# Fitting a nanobody to a STAS/SEC14 domain protein

How can a binder cover an oily surface when charged side chains lie scattered across it? Burying hydrophobic groups usually helps, but burying a charge without a partner is costly. This site, on a STAS/SEC14 domain-containing protein from a BD1-7 clade bacterium, presents both kinds.

Target sequence: MLVKIDLGIADNLAYSWSGRISEDDMLRVLTDIRNATADDRKISFYQEIHSFDGIELDALVEKIRLLFDISIRHFKTIVLVTDKKWMHKLALIEDRLFQNVSIQCFSSDKKADAHAFIKAQ

Starting nanobody: EVQLVESGGGLVQPGGSLRLSCAASGRTSIIYAMGWFRQAPGQEREFVALIAWRSGSTDYSDSAKGRFTISRDNAKNTVYLQMNSLKPEDTGVYFCAAEINRFFPFQYWGQGTQVTVSS

The predicted pose of the binder on its target:
């Protein structure tokens, strides 16, 4: 389940997810990106991850992958809030390996620090 | 969809070596990165190694650096993990995983292959 949330922060797309993310959820995110970046602004992407049961992709996977790939240029930062240790380690490594966007990861008890980080961008 | 099948696990003595393989099939053109993870019974899943699909750049967990090497064969859509100088603490189920974008964590996971390091 992926739910859009409002952090009260300008130029930000924020989501809360728990369990499994569907293909329709991903299409909704892509619509939100298109609307938020229509005037060529750079924004931040924020996720609270409460549980992870995977992502379900089917007939539109190549289109979804392509649309996310061309959308990345509109983002300066991707922020994750999660208690999964492997996601914390992965974020550090991906931030090092891929230089076109910053990836930062915060534990759930540091959510306020995550919001402050986005505001400072 | 992408399907991932691991192979190459087994029983090995401390100090030994194993080579894990992960064959990717299906819509493999969508892959952005591939990685290896491991999990011992009662333990949290642990990151081991990552390879960026387009650049070929790699990185490792601290416990894997210097002993493990991730590599790929683009012609076979296969990723390998060469594990040398194995220790009992390397015992666990090793999973291959694929990531299709930077916005969401790994979507595709294999069933895993057992690695047991014991004397």
């Amino acid at each position: 389940m992926l739910v859009k949330i409002d952090l009260g922060i300008a130029d930000n797309l924020a989501y809360s997810w728990s369990g499994r993310i569907s293909e329709d959820d991903m299409l909704r995110v892509l619509t939100d990106i298109r609307n938020a970046t229509a005037d060529d602004r750079k924004i931040s992407f924020y996720q609270e991850i409460h549980s992870f049961d995977g992502i379900e992709l089917d007939a539109l996977v190549e289109k979804i992958r392509l649309l996310f790939d061309i959308s990345i240029r509109h983002f300066k930062t991707i922020v994750l809030v999660t208690d999964k240790k492997w996601m914390h380690k992965l974020a550090l490594i991906e931030d090092r390996l891929f230089q076109n966007v910053s990836i930062q990861c915060f534990s759930s008890d540091k959510k306020a620090d995550a919001h402050a980080f986005i505001k400072a961008q | 969809e992408v399907q991932l099948v691991e192979s190459g696990g087994g029983l090995v003595q401390p100090g030994g070596s194993l080579r894990l393989s992960c064959a990717a099939s299906g819509r493999t053109s969508i892959i952005y990165a591939m990685g290896w993870f491991r999990q011992a019974p009662g333990q949290e899943r642990e990151f081991v190694a990552l390879i960026a699909w387009r650049s070929g750049s790699t990185d490792y967990s601290d416990s894997a650096k210097g002993r493990f090497t991730i590599s790929r064969d683009n012609a076979k859509n296969t990723v390998y993990l060469q594990m040398n100088s194995l220790k009992p603490e390397d015992t666990g189920v090793y999973f291959c995983a694929a990531e299709i974008n930077r916005f969401f964590p790994f979507q595709y996971w294999g069933q895993g292959t057992q690695v047991t390091v014991s004397s």

Every structure and outcome here is a model's prediction, plausible but never verified by measurement. Numbering is sequential along each chain, with no antibody scheme. Residues belong to the binder unless marked as the target's. Each design edits the running best, initially the starting nanobody.

## Design 1: S57V and P105I

Q: S57 in CDR2 grazes target L97, while P105 in CDR3 nestles against target W17, F52, W86 and M87. How do S57V and P105I change predicted binding?

A: They erode it, and are dropped. The binder shifts, V57 finds no lasting partner, and I105 keeps only target W86 and M87. Proline's compact ring may suit this aromatic corner better.

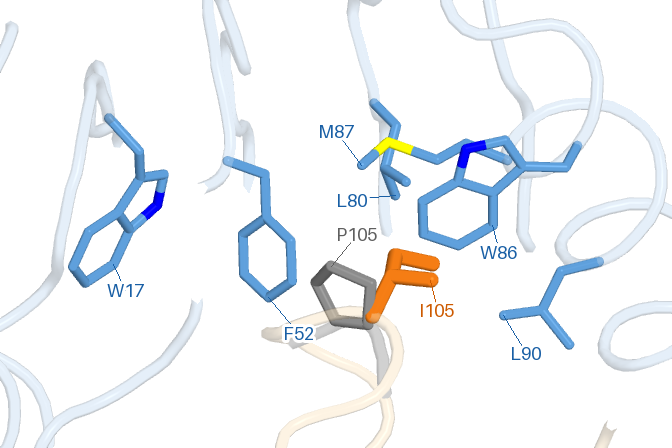
P105I near target W17, F52, W86 and M87, with the old side chain gray, the new one orange and target residues blue. The close-ups each come from a single predicted structure, whose polar contacts are dashed; a bond that most other predictions lack is treated as absent in the text.

## Design 2: I100L and Q107G

Q: In CDR3, I100 lies against target L57 and R65, and Q107 against target I55. What do I100L and Q107G do to modelled affinity?

A: It increases, making this the running best. L100 keeps target R65, while G107 only brushes target I55. The binder shifts, bringing F37 onto target F52 and L50 onto target W86. That reseating may explain the gain.

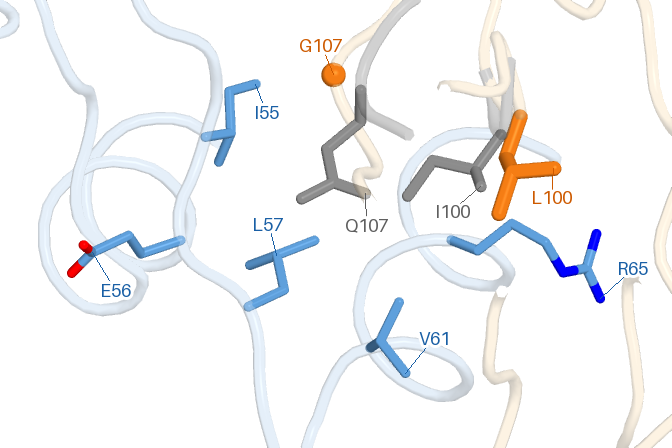
I100L and Q107G near target I55, L57, V61 and R65.

## Design 3: S55D and L100V

Q: S55 in CDR2 has no regular partner, and L100 rests on target R65. True or false: the S55D, L100V variant is predicted to bind less tightly than the running best.

A: True, so it is discarded. D55 forms a salt bridge with target R96, but V100 leaves target R65, and F104 loses target L2 and V29. An exposed salt bridge may not repay that lost packing.

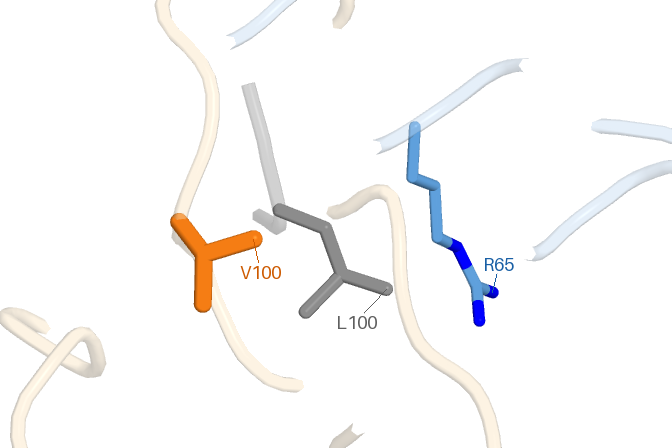
L100V beside target R65.

## Design 4: R102G, F106Y and Y108L

Q: In CDR3, R102 meets target F98 and I103, F106 meets target W86 and L90, and Y108 meets target V61. How do R102G, F106Y and Y108L change expected binding?

A: They erode it severely and are dropped. The model cannot place this binder reliably, so contacts offer no explanation. Glycine might loosen the loop, but no edit is isolated.

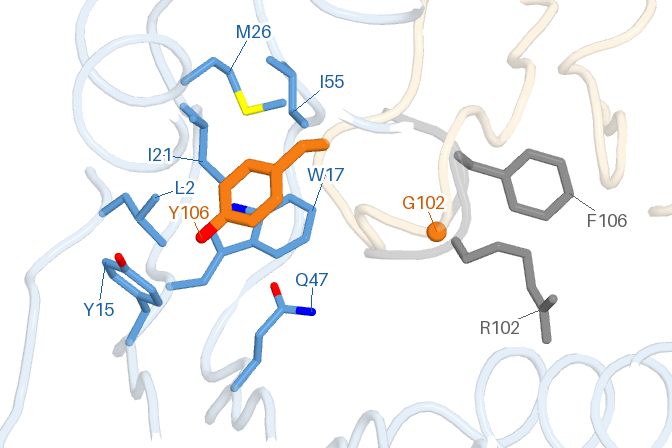
F106Y and R102G laid onto the earlier design's pose, with target W17, M26, Q47 and I55.

## Design 5: E99S, L100V and R102V

Q: In CDR3, E99 sits near the like-charged target E94, L100 touches target R65, and R102 touches target F98 and I103. What do E99S, L100V and R102V do to predicted affinity?

A: It increases, and all three carry forward. S99 removes the like-charge pairing, and Y32 now hydrogen-bonds to target E94. V100 holds target R65, while V102 fits among target I72, I78, E94, F98 and I103. Less repulsion and a better match to this mostly oily pocket may both contribute.

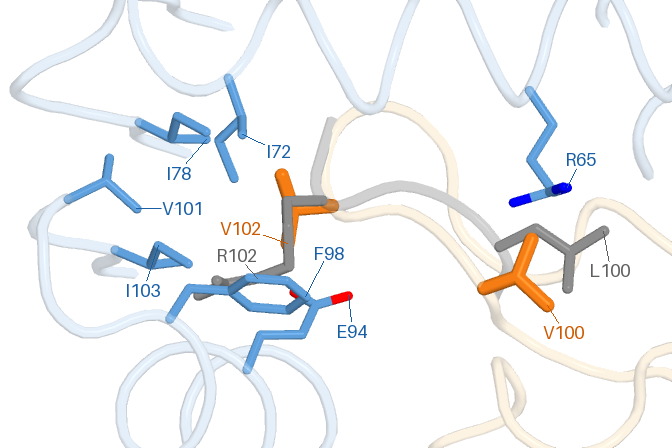
R102V and L100V with target R65, I72, I78, E94, F98 and I103.

## Design 6: S55D and G107E

Q: S55 still lacks a partner, and G107 skims target I55 and L57. True or false: the S55D, G107E variant is expected to bind less tightly than the running best.

A: False; it is predicted to bind more tightly and becomes the running best. D55 has no stable contact and E107 merely skims the same pair, so the contacts do not explain the gain.

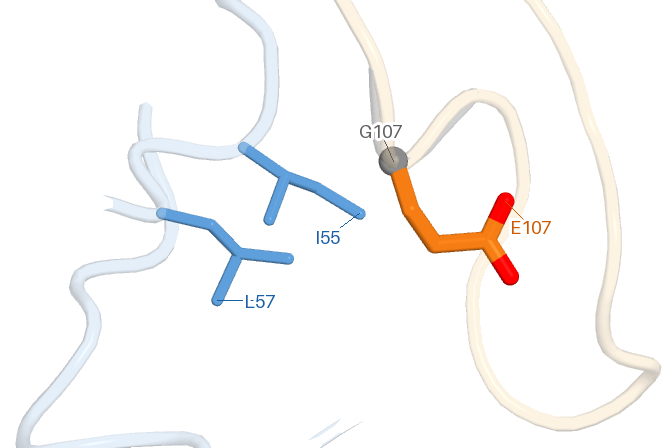
G107E beside target I55 and L57.

## Design 7: R54I and Y108V

Q: R54 in CDR2 leans on target L97. Y108 covers target V61 and R65 and hydrogen-bonds to target E62. How do R54I and Y108V change modelled binding?

A: They leave it about as is and are not kept. I54 still meets target L97, while V108 only grazes target R65. The tyrosine's contacts seem dispensable, unless other changes, such as P105 reaching target F52, compensate.

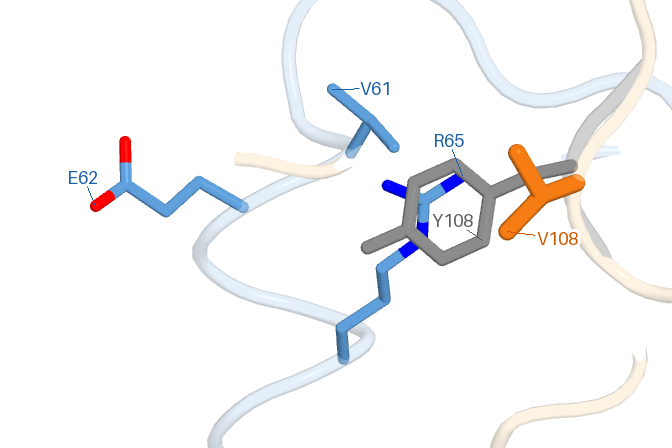
Y108V near target V61, E62 and R65.

## Design 8: N101T and F103L

Q: In CDR3, N101 brushes target F68 and E94. F103 sits among target F45, F68, I72 and F75, its backbone hydrogen-bonded to target Q47. What do N101T and F103L do to computed affinity?

A: It decreases, so the running best stands. T101 settles against target F68, but L103 loses target F68 and I72 while keeping the backbone bond. Leucine probably underfills this aromatic pocket.

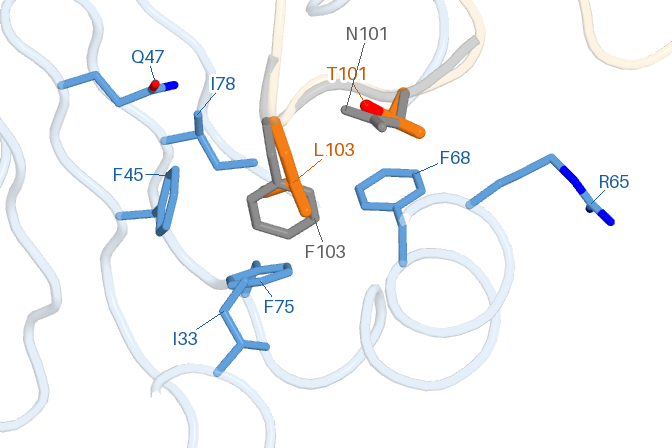
F103L and N101T with target F45, Q47, F68 and F75.

## Design 9: D55S and E107V

Q: D55 makes no steady contact, and E107 lightly touches target I55 and L57. True or false: the D55S, E107V variant is predicted to bind less tightly than the running best.

A: True, and both acids stay. S55 has no partner, V107 only grazes target M26, I55 and L57, and V102 loses target I103. As in design 6, the acidic pair fares better, with little in the contacts to say why.

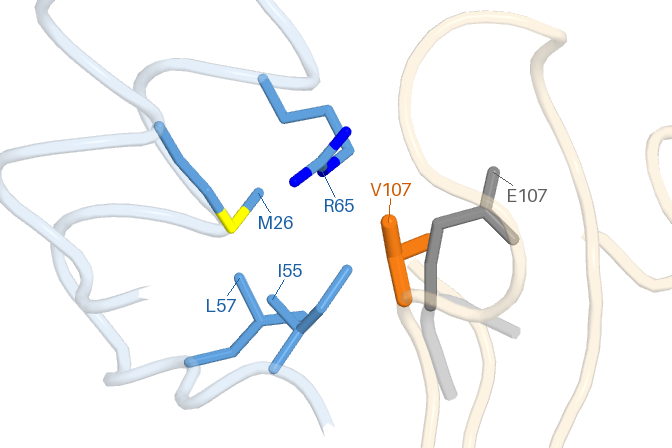
E107V near target M26, I55 and L57.

## Design 10: I30G, S99A and N101G

Q: I30 in CDR1 rests on target R65, S99 brushes target L90, and N101 brushes target F68 and E94. How do I30G, S99A and N101G change expected binding?

A: They leave it roughly unchanged and are set aside. G30 and A99 have no lasting contacts, and G101 skims target R65 and E94. The original side chains probably contribute little.

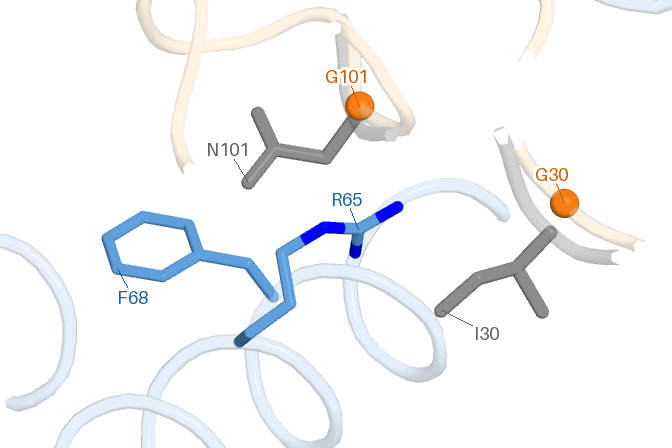
N101G and I30G near target R65 and F68.

## Design 11: L50T and Y108E

Q: L50 in CDR2 lies against target W86, and Y108 meets target V61, E62 and R65. What do L50T and Y108E do to predicted affinity?

A: It decreases sharply, and neither is kept. T50 loses the tryptophan. E108 forms a salt bridge with target R65, but I30 and V100 both lose that arginine. Lost hydrophobic packing may outweigh the new charge pair.

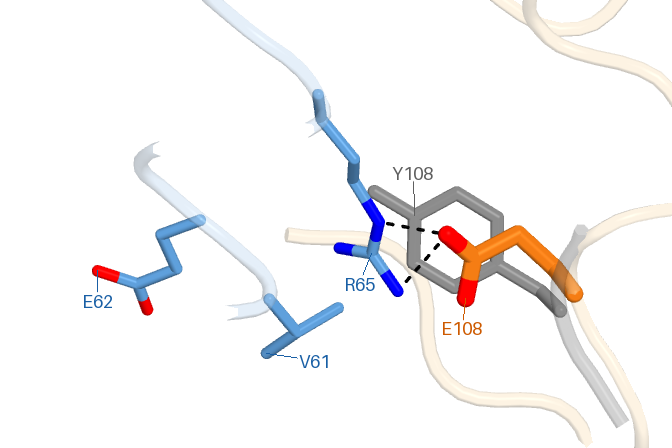
Y108E beside target V61, E62 and R65.

## Design 12: A52V, T58L and P105Y

Q: In CDR2, A52 touches target I93 and T58 grazes target K89, while P105 rests on target W17 and W86. True or false: the A52V, T58L, P105Y variant is modelled as binding less tightly than the running best.

A: True, by a wide margin, so it is dropped. V52 keeps target I93, and L58 finds no partner. Y105 reaches target I49, L80, W86 and L90 but leaves target W17, and V100, V102 and F104 each lose a contact. The large ring may displace the loop.

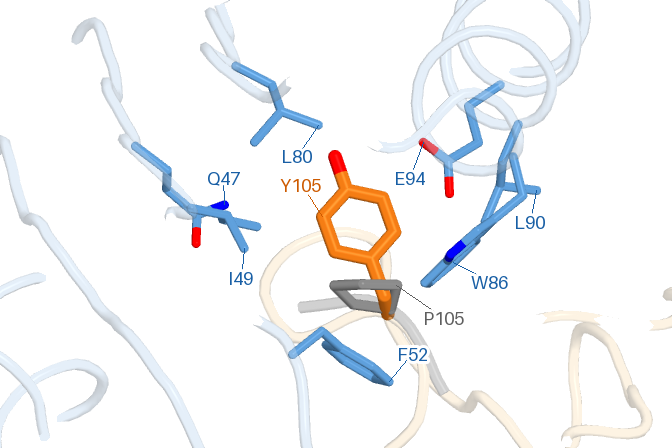
P105Y among target I49, L80, W86 and L90.

## Design 13: R27F and F103R

Q: R27 in CDR1 lies near the like-charged target R65, and F103 occupies the pocket of target F45, F68, I72 and F75. How do R27F and F103R change computed binding?

A: They erode it greatly and are discarded. F27 has no steady partner. R103 meets target I33, F45 and F75 and hydrogen-bonds to the backbone of target F68 and I70. Those bonds probably cannot pay for burying a charge in an oily pocket.

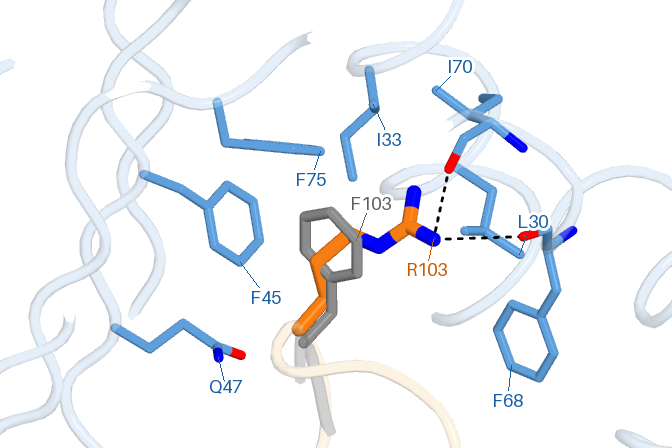
F103R among target I33, F45, F68, I70 and F75.

## Design 14: S57G and P105I

Q: S57 now hydrogen-bonds to target K89, and P105 meets target W17 and W86. What do S57G and P105I do to expected affinity?

A: It falls steeply, leaving the running best in place. No trustworthy binding position emerges. Every replacement of P105 so far has fared poorly, suggesting that proline shapes the loop, though each came with other edits.

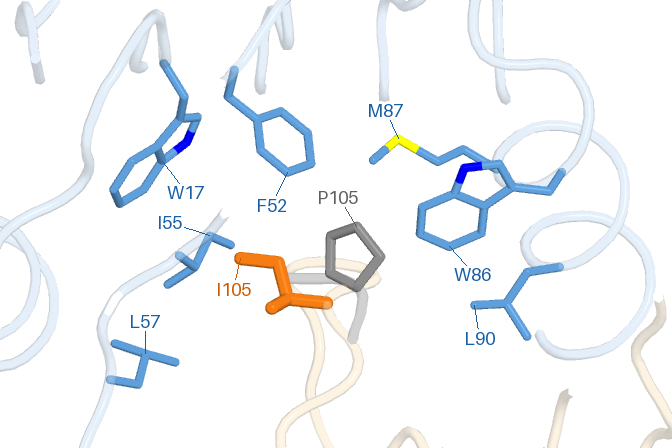
P105I with target W17, F52, W86 and M87.

## Design 15: T58K, F103D and E107M

Q: T58 grazes target K89, F103 fills its aromatic pocket, and E107 skims target I55 and L57. True or false: the T58K, F103D, E107M variant is predicted to bind less tightly than the running best.

A: True, far less tightly, and it is dropped. K58 and M107 make only glancing contacts. D103 retains just the backbone bond to target Q47. A short, charged side chain likely leaves the pocket unfilled and is costly to strip of water.

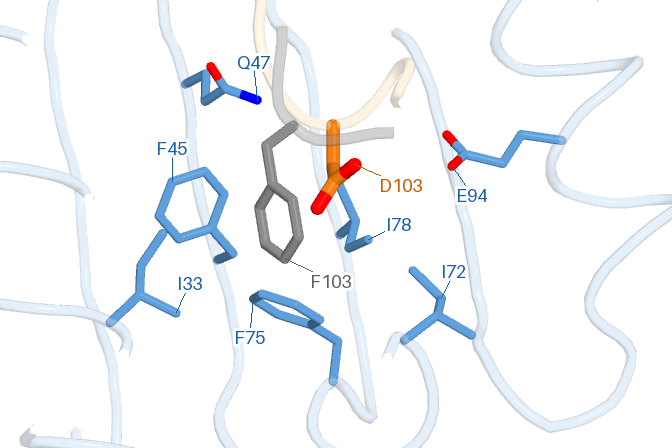
F103D with target F45, Q47, I72 and F75.

## Design 16: I30L and F106W

Q: I30 touches target R65, and F106 touches target W86. How do I30L and F106W change modelled binding?

A: They leave it essentially as is and are not adopted. L30 keeps target R65, and W106 spreads across target F52, W86 and L90. However, F37 loses target W86 and F104 loses target I55, so gains and losses may cancel.

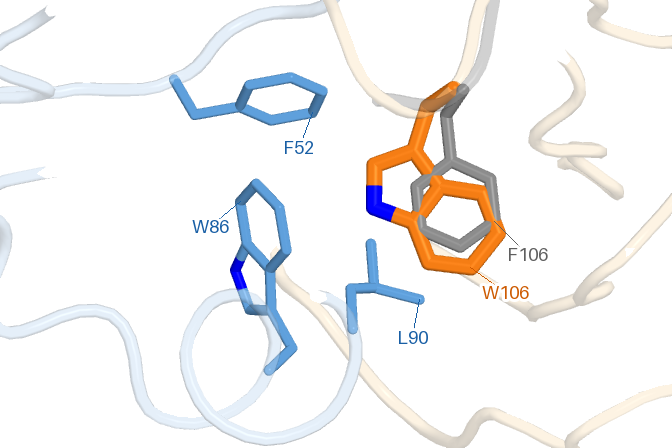
F106W among target F52, W86 and L90.

## Design 17: I30M and D59V

Q: I30 rests on target R65. D59 in CDR2 forms a salt bridge with target K85 and lies against target K89. What do I30M and D59V do to predicted affinity?

A: It decreases, so neither is kept. M30 only brushes target F68, while V59 meets target W86 and K89 but cannot make the salt bridge. Position 30 accepted glycine and leucine, which makes the lost acid the likelier cause.

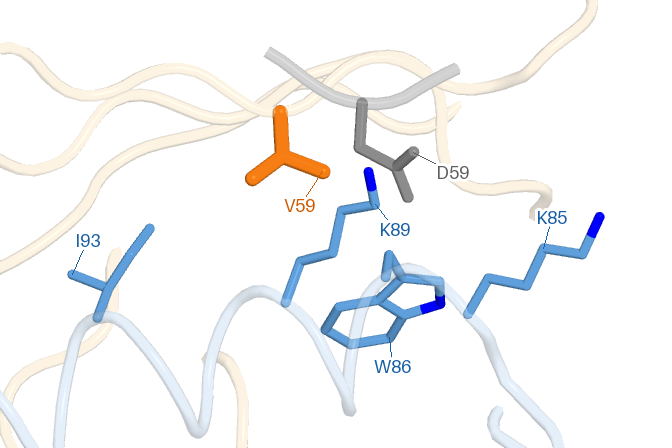
D59V near target K85, W86 and K89.

## Design 18: I30Y and F104Q

Q: I30 touches target R65, and F104 in CDR3 is surrounded by target L2, W17, M26, V29, F45, Q47, I55 and F68. True or false: the I30Y, F104Q variant is expected to bind less tightly than the running best.

A: True, and the predicted loss is large, so it is dropped. Y30 keeps target R65, but Q104 retains only target W17, M26 and I55. A polar amide is probably a poor substitute for a ring in this hydrophobic cavity.

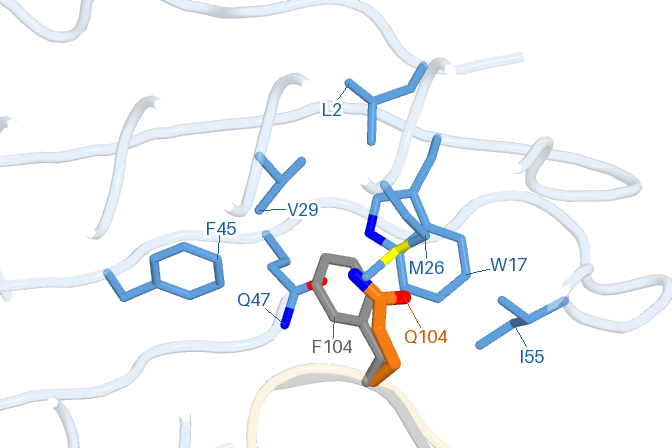
F104Q among target L2, W17, M26, V29, F45 and I55.

## What this target wants from a binder

The overall best is design 6, carrying S55D, E99S, I100V, R102V and Q107E. Its interface is confidently modelled, and it is predicted to bind far better than the starting nanobody.

Final nanobody: EVQLVESGGGLVQPGGSLRLSCAASGRTSIIYAMGWFRQAPGQEREFVALIAWRDGSTDYSDSAKGRFTISRDNAKNTVYLQMNSLKPEDTGVYFCAASVNVFFPFEYWGQGTQVTVSS

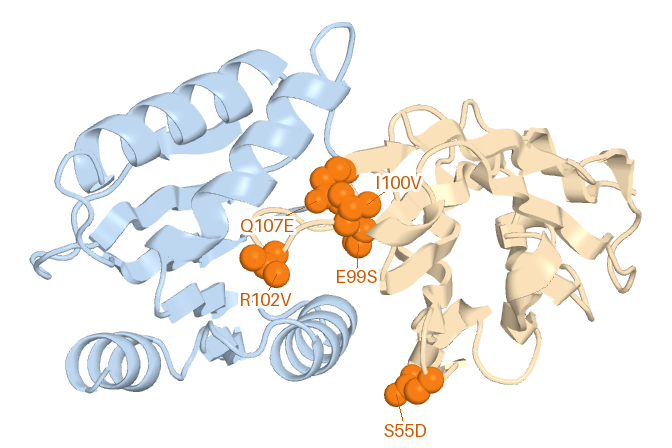
The whole final complex, with the target pale blue, the binder pale orange and side chains that differ from the start as orange spheres.

The predictions favor a hydrophobic CDR3 tip: valine at 102 beside target I72, I78 and F98, phenylalanines at 103 and 104 in the pockets around target F45 and F68, and proline at 105 against target W17 and W86. L50 and an aromatic residue at 106 also cover target W86.

Around that core, they favor a small neutral residue at 99 near target E94, and aspartate at 59 facing target K85. Acids at 55 and 107 fare well together for reasons that remain unclear. Positions 30, 54 and 101 appear more forgiving.

The predictions argue against polar or charged side chains at 103 and 104, a smaller hydrophobe at 103, replacing P105, and trading packing for an exposed salt bridge. Because edits always came in groups, each single-position preference remains an inference.